Mutational analysis of a minibinder against a STAS/SEC14 domain-containing protein

Target, a STAS/SEC14 domain-containing protein from unclassified Acidobacteriota (possibly one domain of it): MPATYEIDKQRRLVITTGLGRITLANALEHQEKLRKDPDFDPSFSQIMDLTRITEFALEANDIRRLAQGTIFSRESRRAIIASSDLVYGFGRMFEILREIAGENGIRVFRDLDEALDWILPKSTSA

Starting minibinder, 75 residues: SLEKYIEELKEAVESAKKLLEEVKKTGESASKTEKYRILLGYYYAYAYVYEKKGKKNEEFKKLFEEFKKLIEELQ

Predicted complex (target, then binder):
């Protein structure tokens, strides 16, 4: 199974873990599983942890296809966690394509804690 | 913002120049490198930016045309 996920309803967060070889087909399959999951809400945010993959088989056209469709709402924050420069670069491509479409809720990070700080609501002392 | 793309495109241009110098020194094909694949990803993204909004910004246009030539030379 090249991708697994958990839905944390309390934090309104989907945690996706990429494993093995990531292809367009399994990326689309993951999106479809999420869309059909009764616990999924389009307003939830997402962590896409790609630090454990063994192969990144997506090409530029694949990124364009993934960027055109979305099951998440405009309120969502979706963080890509990338350890390799290859995955980081394609993560930046995805971020740019979505930003051009008017969405600023996608960012690429190298550090999970930094991503969570961006995604999760800040506590307030007021 | 287009300003952010311009800054990133400047960095991509410098990275492409560095890779081209490495290729000239070693004689090895750039097209087999992970660095080239990364740059190609940025090329496709910025081509899309160019088509959708970048054509009318002279700084972006000049940088993108330079980047495109570097990518073509690296092929």
């Amino acid at each position: 199974m090249p991708a697994t996920y958990e839905i944390d309803k309390q934090r309104r967060l989907v945690i996706t873990t990429g494993l093995g070889r990531i292809t367009l087909a399994n990326a689309l399959e993951h999106q479809e599983k999420l869309r059909k999951d009764p616990d999924f809400d389009p307003s939830f945010s997402q962590i896409m942890d790609l630090t454990r993959i063994t192969e990144f088989a997506l090409e530029a056209n694949d990124i364009r296809r993934l960027a055109q469709g979305t099951i998440f709402s405009r309120e969502s924050r979706r963080a890509i966690i990338a350890s390799s420069d290859l995955v980081y670069g394609f993560g930046r491509m995805f971020e740019i394509l979505r930003e051009i479409a008017g969405e600023n809720g996608i960012r690429v990070f190298r550090d999970l804690d930094e991503a969570l700080d961006w995604i999760l609501p800040k506590s307030t002392s007021a | 913002s287009l300003e952010k793309y311009i800054e990133e495109l400047k960095e991509a241009v410098e990275s492409a120049k560095k890779l081209l110098e490495e290729v000239k020194k070693t004689g090895e094909s750039a097209s087999k490198t992970e660095k080239y694949r990364i740059l190609l990803g940025y090329y496709y993204a910025y081509a899309y930016v160019y088509e959708k909004k970048g054509k009318k910004n002279e700084e972006f246009k000049k940088l993108f045309e330079e980047f495109k030539k570097l990518i073509e030379e690296l092929q």

The site comprised a largely hydrophobic helical stretch of the target, including L86, G89, M93, I96, L97 and I100, and the neighboring loop from F56 to E59, which led into a helix at A60. The target's D85, R92, E99 and E59 placed charges around this surface. All structures and binding outcomes described here were computational predictions, and none was measured.

The starting binder engaged the site mainly through helix 2. At one end, binder E34, R37 and I38 gathered around target L86, and R37 also reached the target loop, hydrogen bonding to the backbone of F56 and L58 and forming a salt bridge with E59. Farther along, binder Y42 lay against target G89 and R92, and binder Y44 against target A60. Binder A45, Y46, Y48, V49, K52 and the loop residue K53 together covered target M93, I96, L97 and I100. From helix 1, binder Y5 met target I96, E99 and I100, while binder E8 formed a salt bridge with target R92, close to the like charge of binder K4. Each variant was made from the best design at that point, termed the reference, and compared with it.

(1) Y42Q, in helix 2, ranked about the same as the starting design. The tyrosine had rested against target G89 and R92, whereas the glutamine made no persistent contact with the target. An aromatic ring can cover the flat surface that a glycine leaves on a helix, but this coverage appeared to contribute little here. The starting design remained the reference.

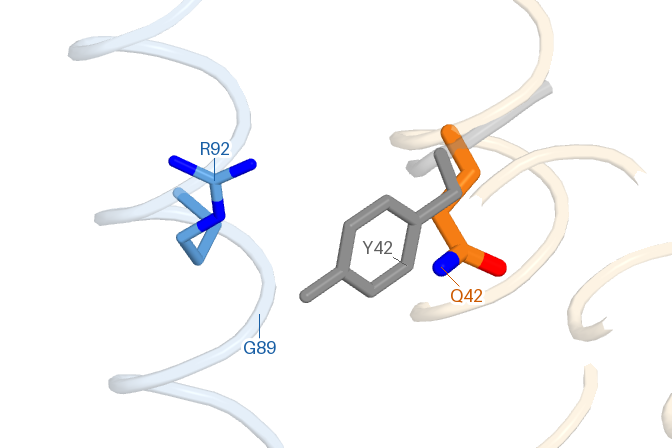
Binder mutation Y42Q is shown with the old side chain in gray, the new one in orange, and target G89 and R92 in blue. In every panel, a dashed line is a polar contact in that particular model; the text counts only contacts that most of the models share.

(2) S1K, at the binder's N terminus, left the ranking essentially unchanged. The serine had only grazed target E99, and the lysine formed no lasting contact. Although lysine can pair with glutamate, a long side chain at the end of a chain was probably too mobile to hold such a pairing. The mutation was not retained.

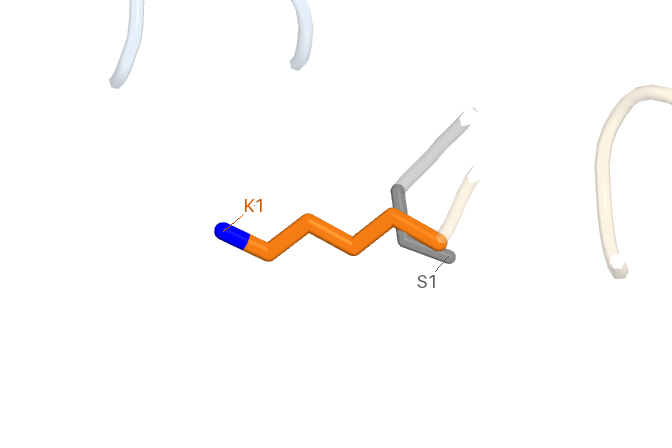
Binder mutation S1K is shown, with no target residue near enough to be drawn.

(3) L40Y, in helix 2, outperformed the reference in silico by a large margin. The leucine had made no consistent contact with the target, while the tyrosine lay against target A60. The small side chain of alanine leaves room for a ring to approach closely, and the longer reach of tyrosine plausibly extended the interface beside the target loop held by binder R37. The L40Y variant became the reference.

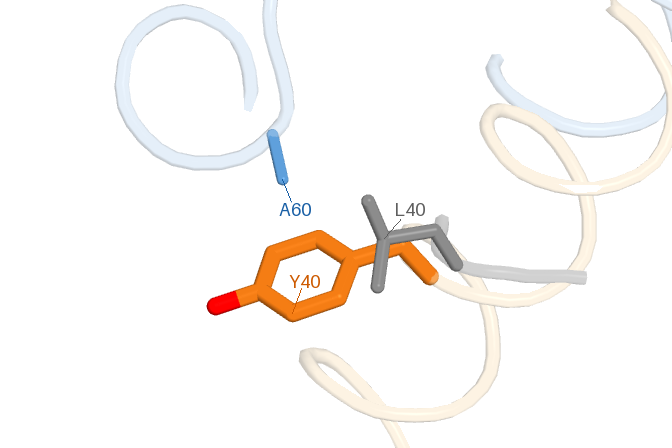
Binder mutation L40Y is shown beside target A60.

(4) R37F, in helix 2, ranked far worse than the reference. The arginine had donated hydrogen bonds to the backbone of target F56 and L58 and leaned on target L86. With phenylalanine, the binder could not be placed reliably on the target, so no new contacts could be assigned. Exposed backbone carbonyls in a loop suit the guanidinium group of arginine, and a phenyl ring has no equivalent donors, which suggested that the mutation removed a polar anchor. R37 was kept.

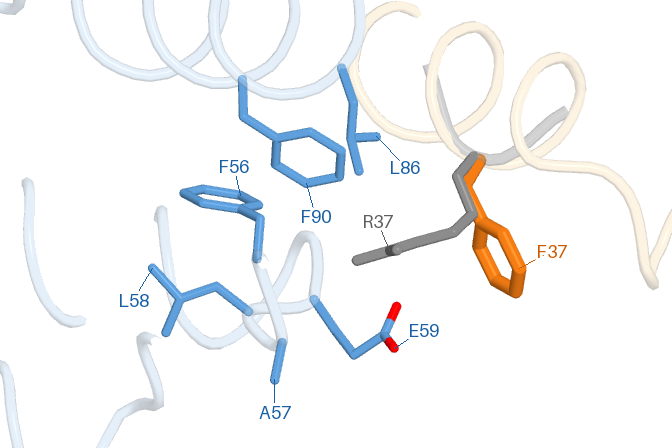
Binder mutation R37F is superimposed on the earlier design's pose, with target F56, A57, L58, E59, L86 and F90.

(5) With K52R, at the end of helix 2, the design ranked level with the reference. Both lysine and arginine lay against target I100, although binder Y5 and V49 lost their contacts with that residue in the variant. An isoleucine offers nothing to a charged group, so the aliphatic part of either side chain probably served equally well. The reference was unchanged.

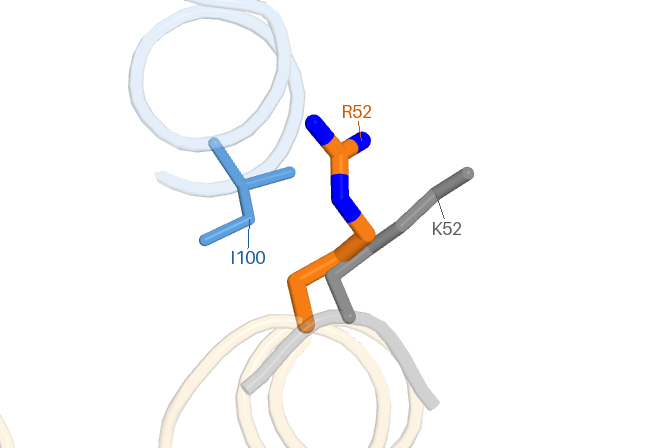
Binder mutation K52R is shown next to target I100.

(6) R37L, in helix 2, underperformed the reference in silico by a wide margin. Whereas the arginine had bridged the backbone of target F56 and L58 and the side chain of target L86, the leucine variant gave no trustworthy arrangement of the complex. Leucine could in principle suit L86, but its side chain cannot hydrogen bond to the loop. Together with R37F, this implied that hydrophobic character, whether aromatic or aliphatic, was insufficient at this position. The mutation was discarded.

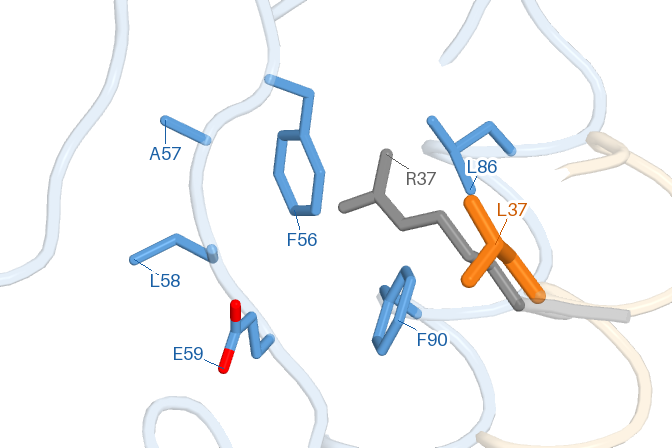
Binder mutation R37L is shown among target F56, A57, L58, E59, L86 and F90.

(7) Y46F, in helix 2, performed on a par with the reference in silico. The ring sat against target I96 with or without its hydroxyl group. This was consistent with a nonpolar contact made by the ring itself, to which the hydroxyl added little. Y46 stayed in the reference.

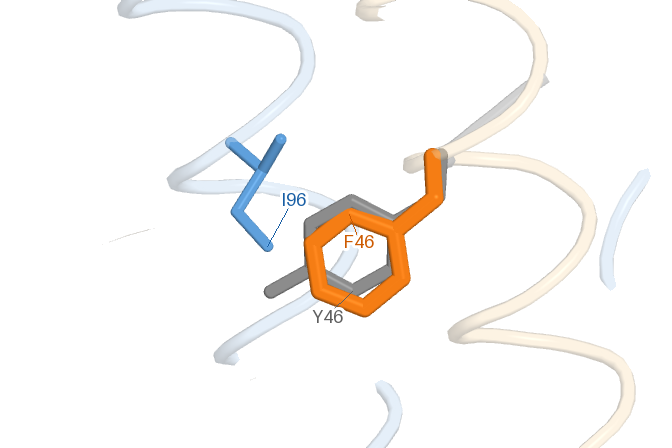
Binder mutation Y46F is shown with target I96.

(8) The helix 1 mutation Y5Q ranked worse than the reference. The tyrosine had covered target I96 and I100 while hydrogen bonding to target E99, but the glutamine only brushed target R92, I96 and E99. Tyrosine suits the edge of a hydrophobic patch, because its ring can bury nonpolar surface while its hydroxyl meets a charged neighbor. Glutamine apparently filled neither role, although the variant did not show which loss mattered more. Y5 was retained.

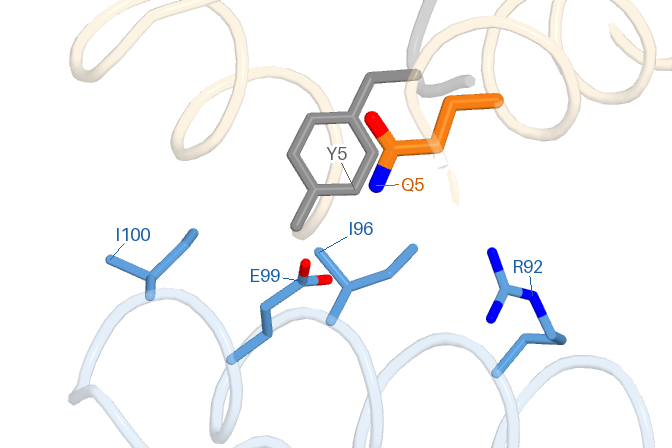
Binder mutation Y5Q is shown with target R92, I96, E99 and I100.

(9) V49M, in helix 2, underperformed the reference in silico. Methionine contacted target I100, as valine had, while binder Y5 lost its contact with I100 and settled against target E99. The longer, more flexible side chain thus found no new partner and may have crowded Y5. That shift was at most a partial explanation, since Y5 had also lost I100 in the K52R variant without penalty. The mutation was not carried forward.

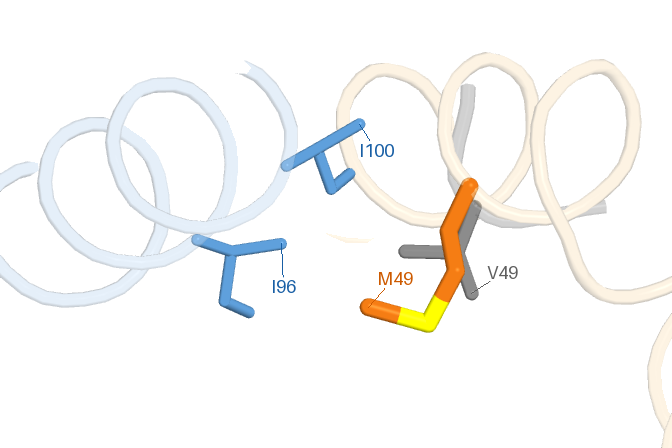
Binder mutation V49M is shown alongside target I96 and I100.

(10) E34D and Y48A, introduced together in helix 2, ranked better than the reference. The aspartate preserved both the negative charge of the glutamate and its contact with target L86. The tyrosine had lain across target L97 and I100, which the alanine only skimmed. The contacts did not explain the gain, as the main visible change was a loss of hydrophobic packing. A smaller residue at position 48 may have let the helix seat more comfortably, but neither mutation was tested alone and neither could be given the credit. Both entered the new reference.

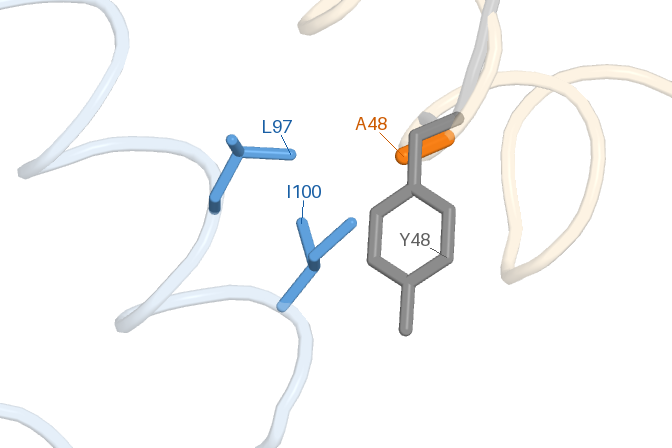
Binder mutation Y48A is shown with target L97 and I100.

(11) Y44I, in the middle of helix 2, outperformed the reference in silico. In the reference, the tyrosine had spread over target A60, N61, R64 and M93, and the isoleucine kept only R64 and M93. A compact aliphatic side chain is a good match for methionine and for the hydrocarbon stem of arginine. The fit at this position therefore seemed to matter more than the breadth of contact, perhaps because binder Y40 already covered target A60. This variant became the reference.

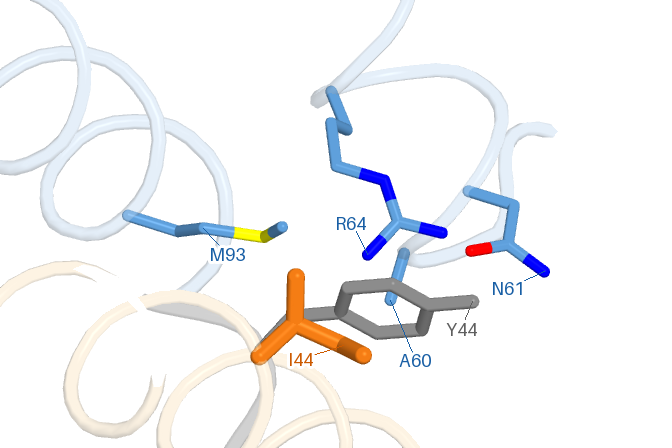
Binder mutation Y44I is shown amid target A60, N61, R64 and M93.

(12) The pair I38L and Y46M, both in helix 2, ranked worse than the reference. At position 38, the isoleucine had contacted target D85 and L86, whereas the leucine left D85 and lay against target L86, G89 and F90. At position 46, methionine maintained the contact with target I96. Binder Y42, which sat between the mutated positions, lost its contact with target R92, though Y42Q had earlier suggested that this contact was dispensable. The cost could have come from the altered branching at 38, the exchange of a rigid ring for a flexible chain at 46, or both. Neither mutation was kept.

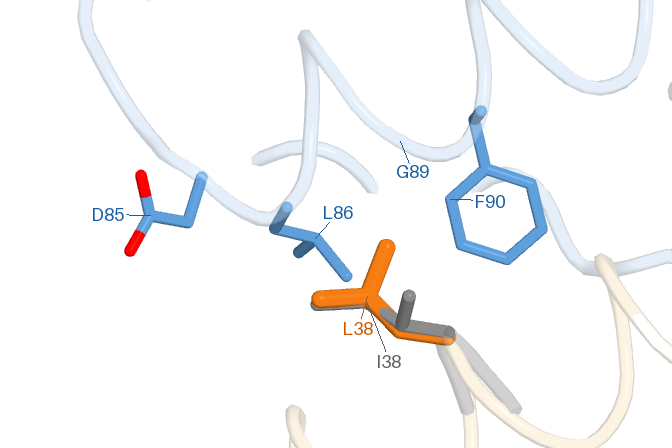
Binder mutation I38L is shown with target D85, L86, G89 and F90.

(13) A48L combined with V49L, toward the end of helix 2, underperformed the reference in silico. The alanine had made only glancing contact with target L97 and I100, and L48 remained just as marginal against these residues and target R64. V49 had by now been only loosely touching target I96 and I100, and L49 made firmer contact with I100. The effects of the two mutations could not be separated. Taken with V49M and the variant containing Y48A, however, the result suggested that added bulk was unhelpful at this end of the helix, even opposite hydrophobic target residues. The reference kept A48 and V49.

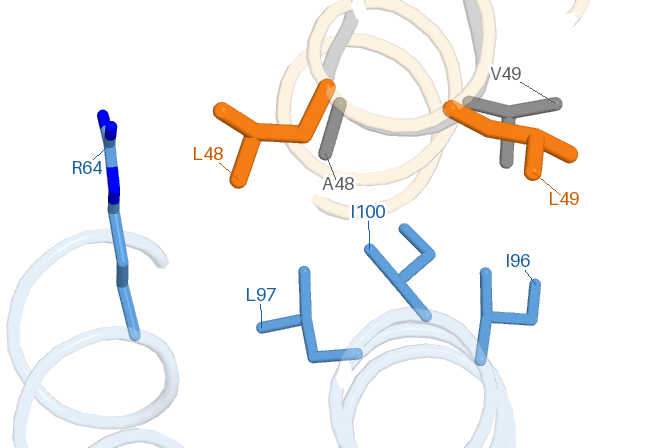
Binder mutations A48L and V49L are shown with target R64, I96, L97 and I100.

(14) With R37Q and A45N, both in helix 2, the design ranked far worse than the reference. The arginine had hydrogen bonded to the backbone of target F56 and L58, formed a salt bridge with target E59, and lain along target E59, L86 and F90. The alanine had nestled against target M93 and I96. The variant's position on the target was too uncertain for its contacts to be read. Glutamine can donate hydrogen bonds but lacks the reach and charge of arginine, and asparagine would bring a larger, polar group to a nonpolar surface. Loss of R37 could have sufficed, given the earlier mutations there, so the effect of A45N remained unknown. Both mutations were dropped.

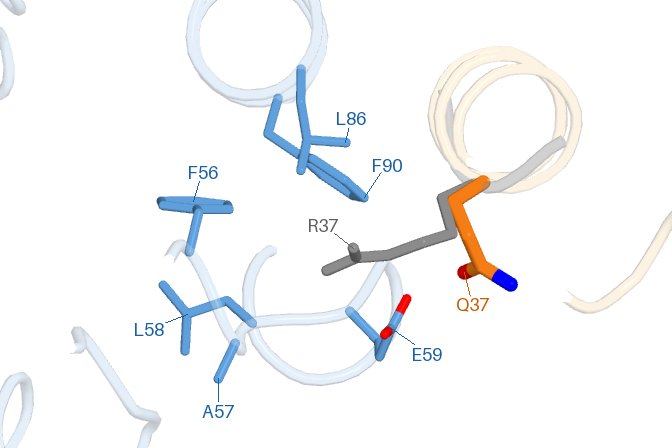
Binder mutation R37Q is superimposed on the earlier design's pose, with target F56, A57, L58, E59, L86 and F90.

(15) G41L and I44L, a turn apart in helix 2, together ranked worse than the reference. The glycine had scarcely reached target A60, F90 and M93, and L41 pressed against all of them. L44 kept the isoleucine's contact with target M93 but not with target R64. Elsewhere, binder D34 parted from target L86, and binder Y40 from target A60. One reading was that a large side chain at position 41 acted as a wedge, gaining local contact while lifting its neighbors away, but the change at position 44 may also have been responsible. The reference was left as it was.

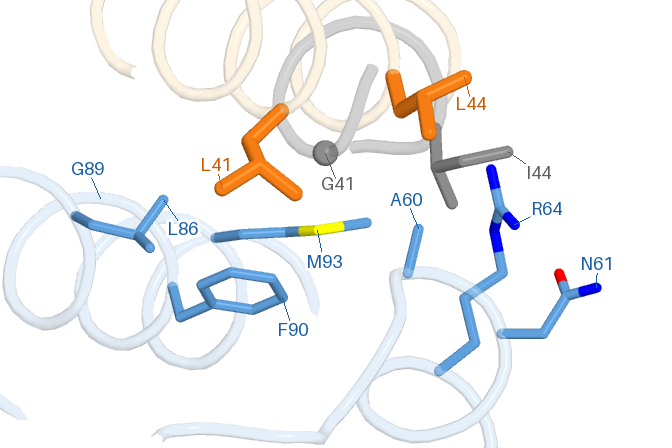
Binder mutations G41L and I44L are shown with target A60, N61, R64, L86, G89, F90 and M93.

(16) G54A, in the loop after helix 2, made no appreciable difference to the ranking. Neither glycine nor alanine engaged the target in a sustained way, and the loop appeared to tolerate the added methyl group. Binder Y42 gained a contact with target G89 without evident benefit, in keeping with the neutral result of Y42Q. The mutation was not adopted.

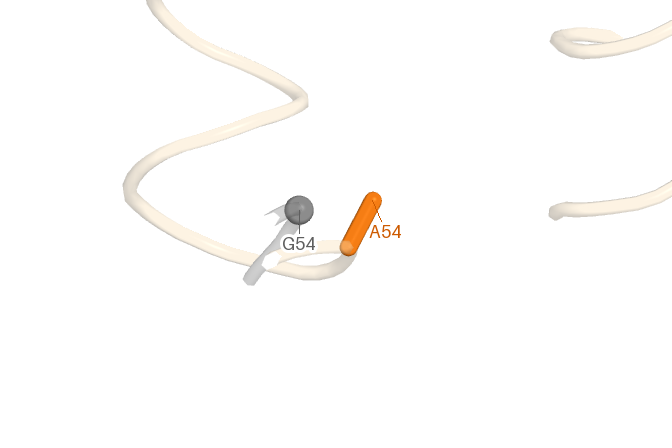
Binder mutation G54A is shown, with no target residue close enough to appear.

The best design overall was variant 11, which carried E34D, L40Y, Y44I and Y48A. It ranked far better than the starting design, and its interface was predicted with confidence.

Final sequence: SLEKYIEELKEAVESAKKLLEEVKKTGESASKTDKYRILYGYYIAYAAVYEKKGKKNEEFKKLFEEFKKLIEELQ

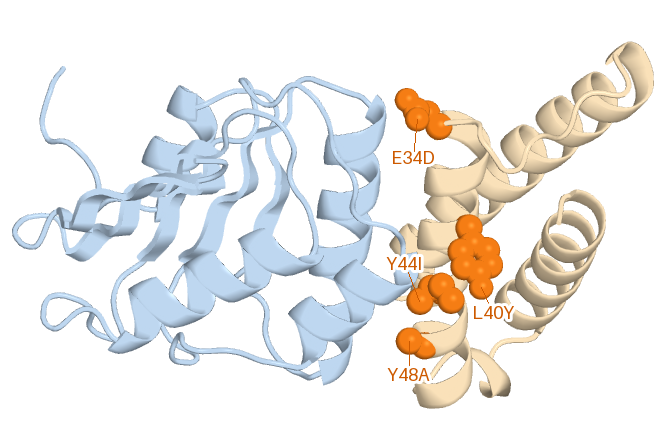
The whole final complex is shown with the target in pale blue, the binder in pale orange, and the side chains that differ from the starting design as orange spheres.

For this target, the predictions favored a binder helix lying close against the hydrophobic surface and anchored to the adjacent loop by arginine at position 37. That side chain supplied hydrogen bonds to the backbone of target F56 and L58, a positive charge for E59, and a long stem against L86 and F90. They also favored tyrosine at binder position 40, reaching target A60, and a compact isoleucine at 44, against target R64 and M93. On helix 1, tyrosine at position 5 was preferred to glutamine, combining nonpolar contact with target I96 and a hydrogen bond to target E99. Either tyrosine or phenylalanine served at binder position 46.

With less certainty, because the evidence came from paired mutations, the predictions favored D34 together with A48, isoleucine at 38, and glycine at 41. Alanine at 45 fitted against target M93 and I96, but its importance was not isolated, and the salt bridge from binder E8 to target R92 persisted without being tested. Binder positions 1, 42, 52 and 54 were indifferent to the mutations tried. The changes to avoid, by these predictions, were above all the replacement of R37, followed by loss of the tyrosine at 5, enlargement of V49, and probably added bulk at 41 or 48.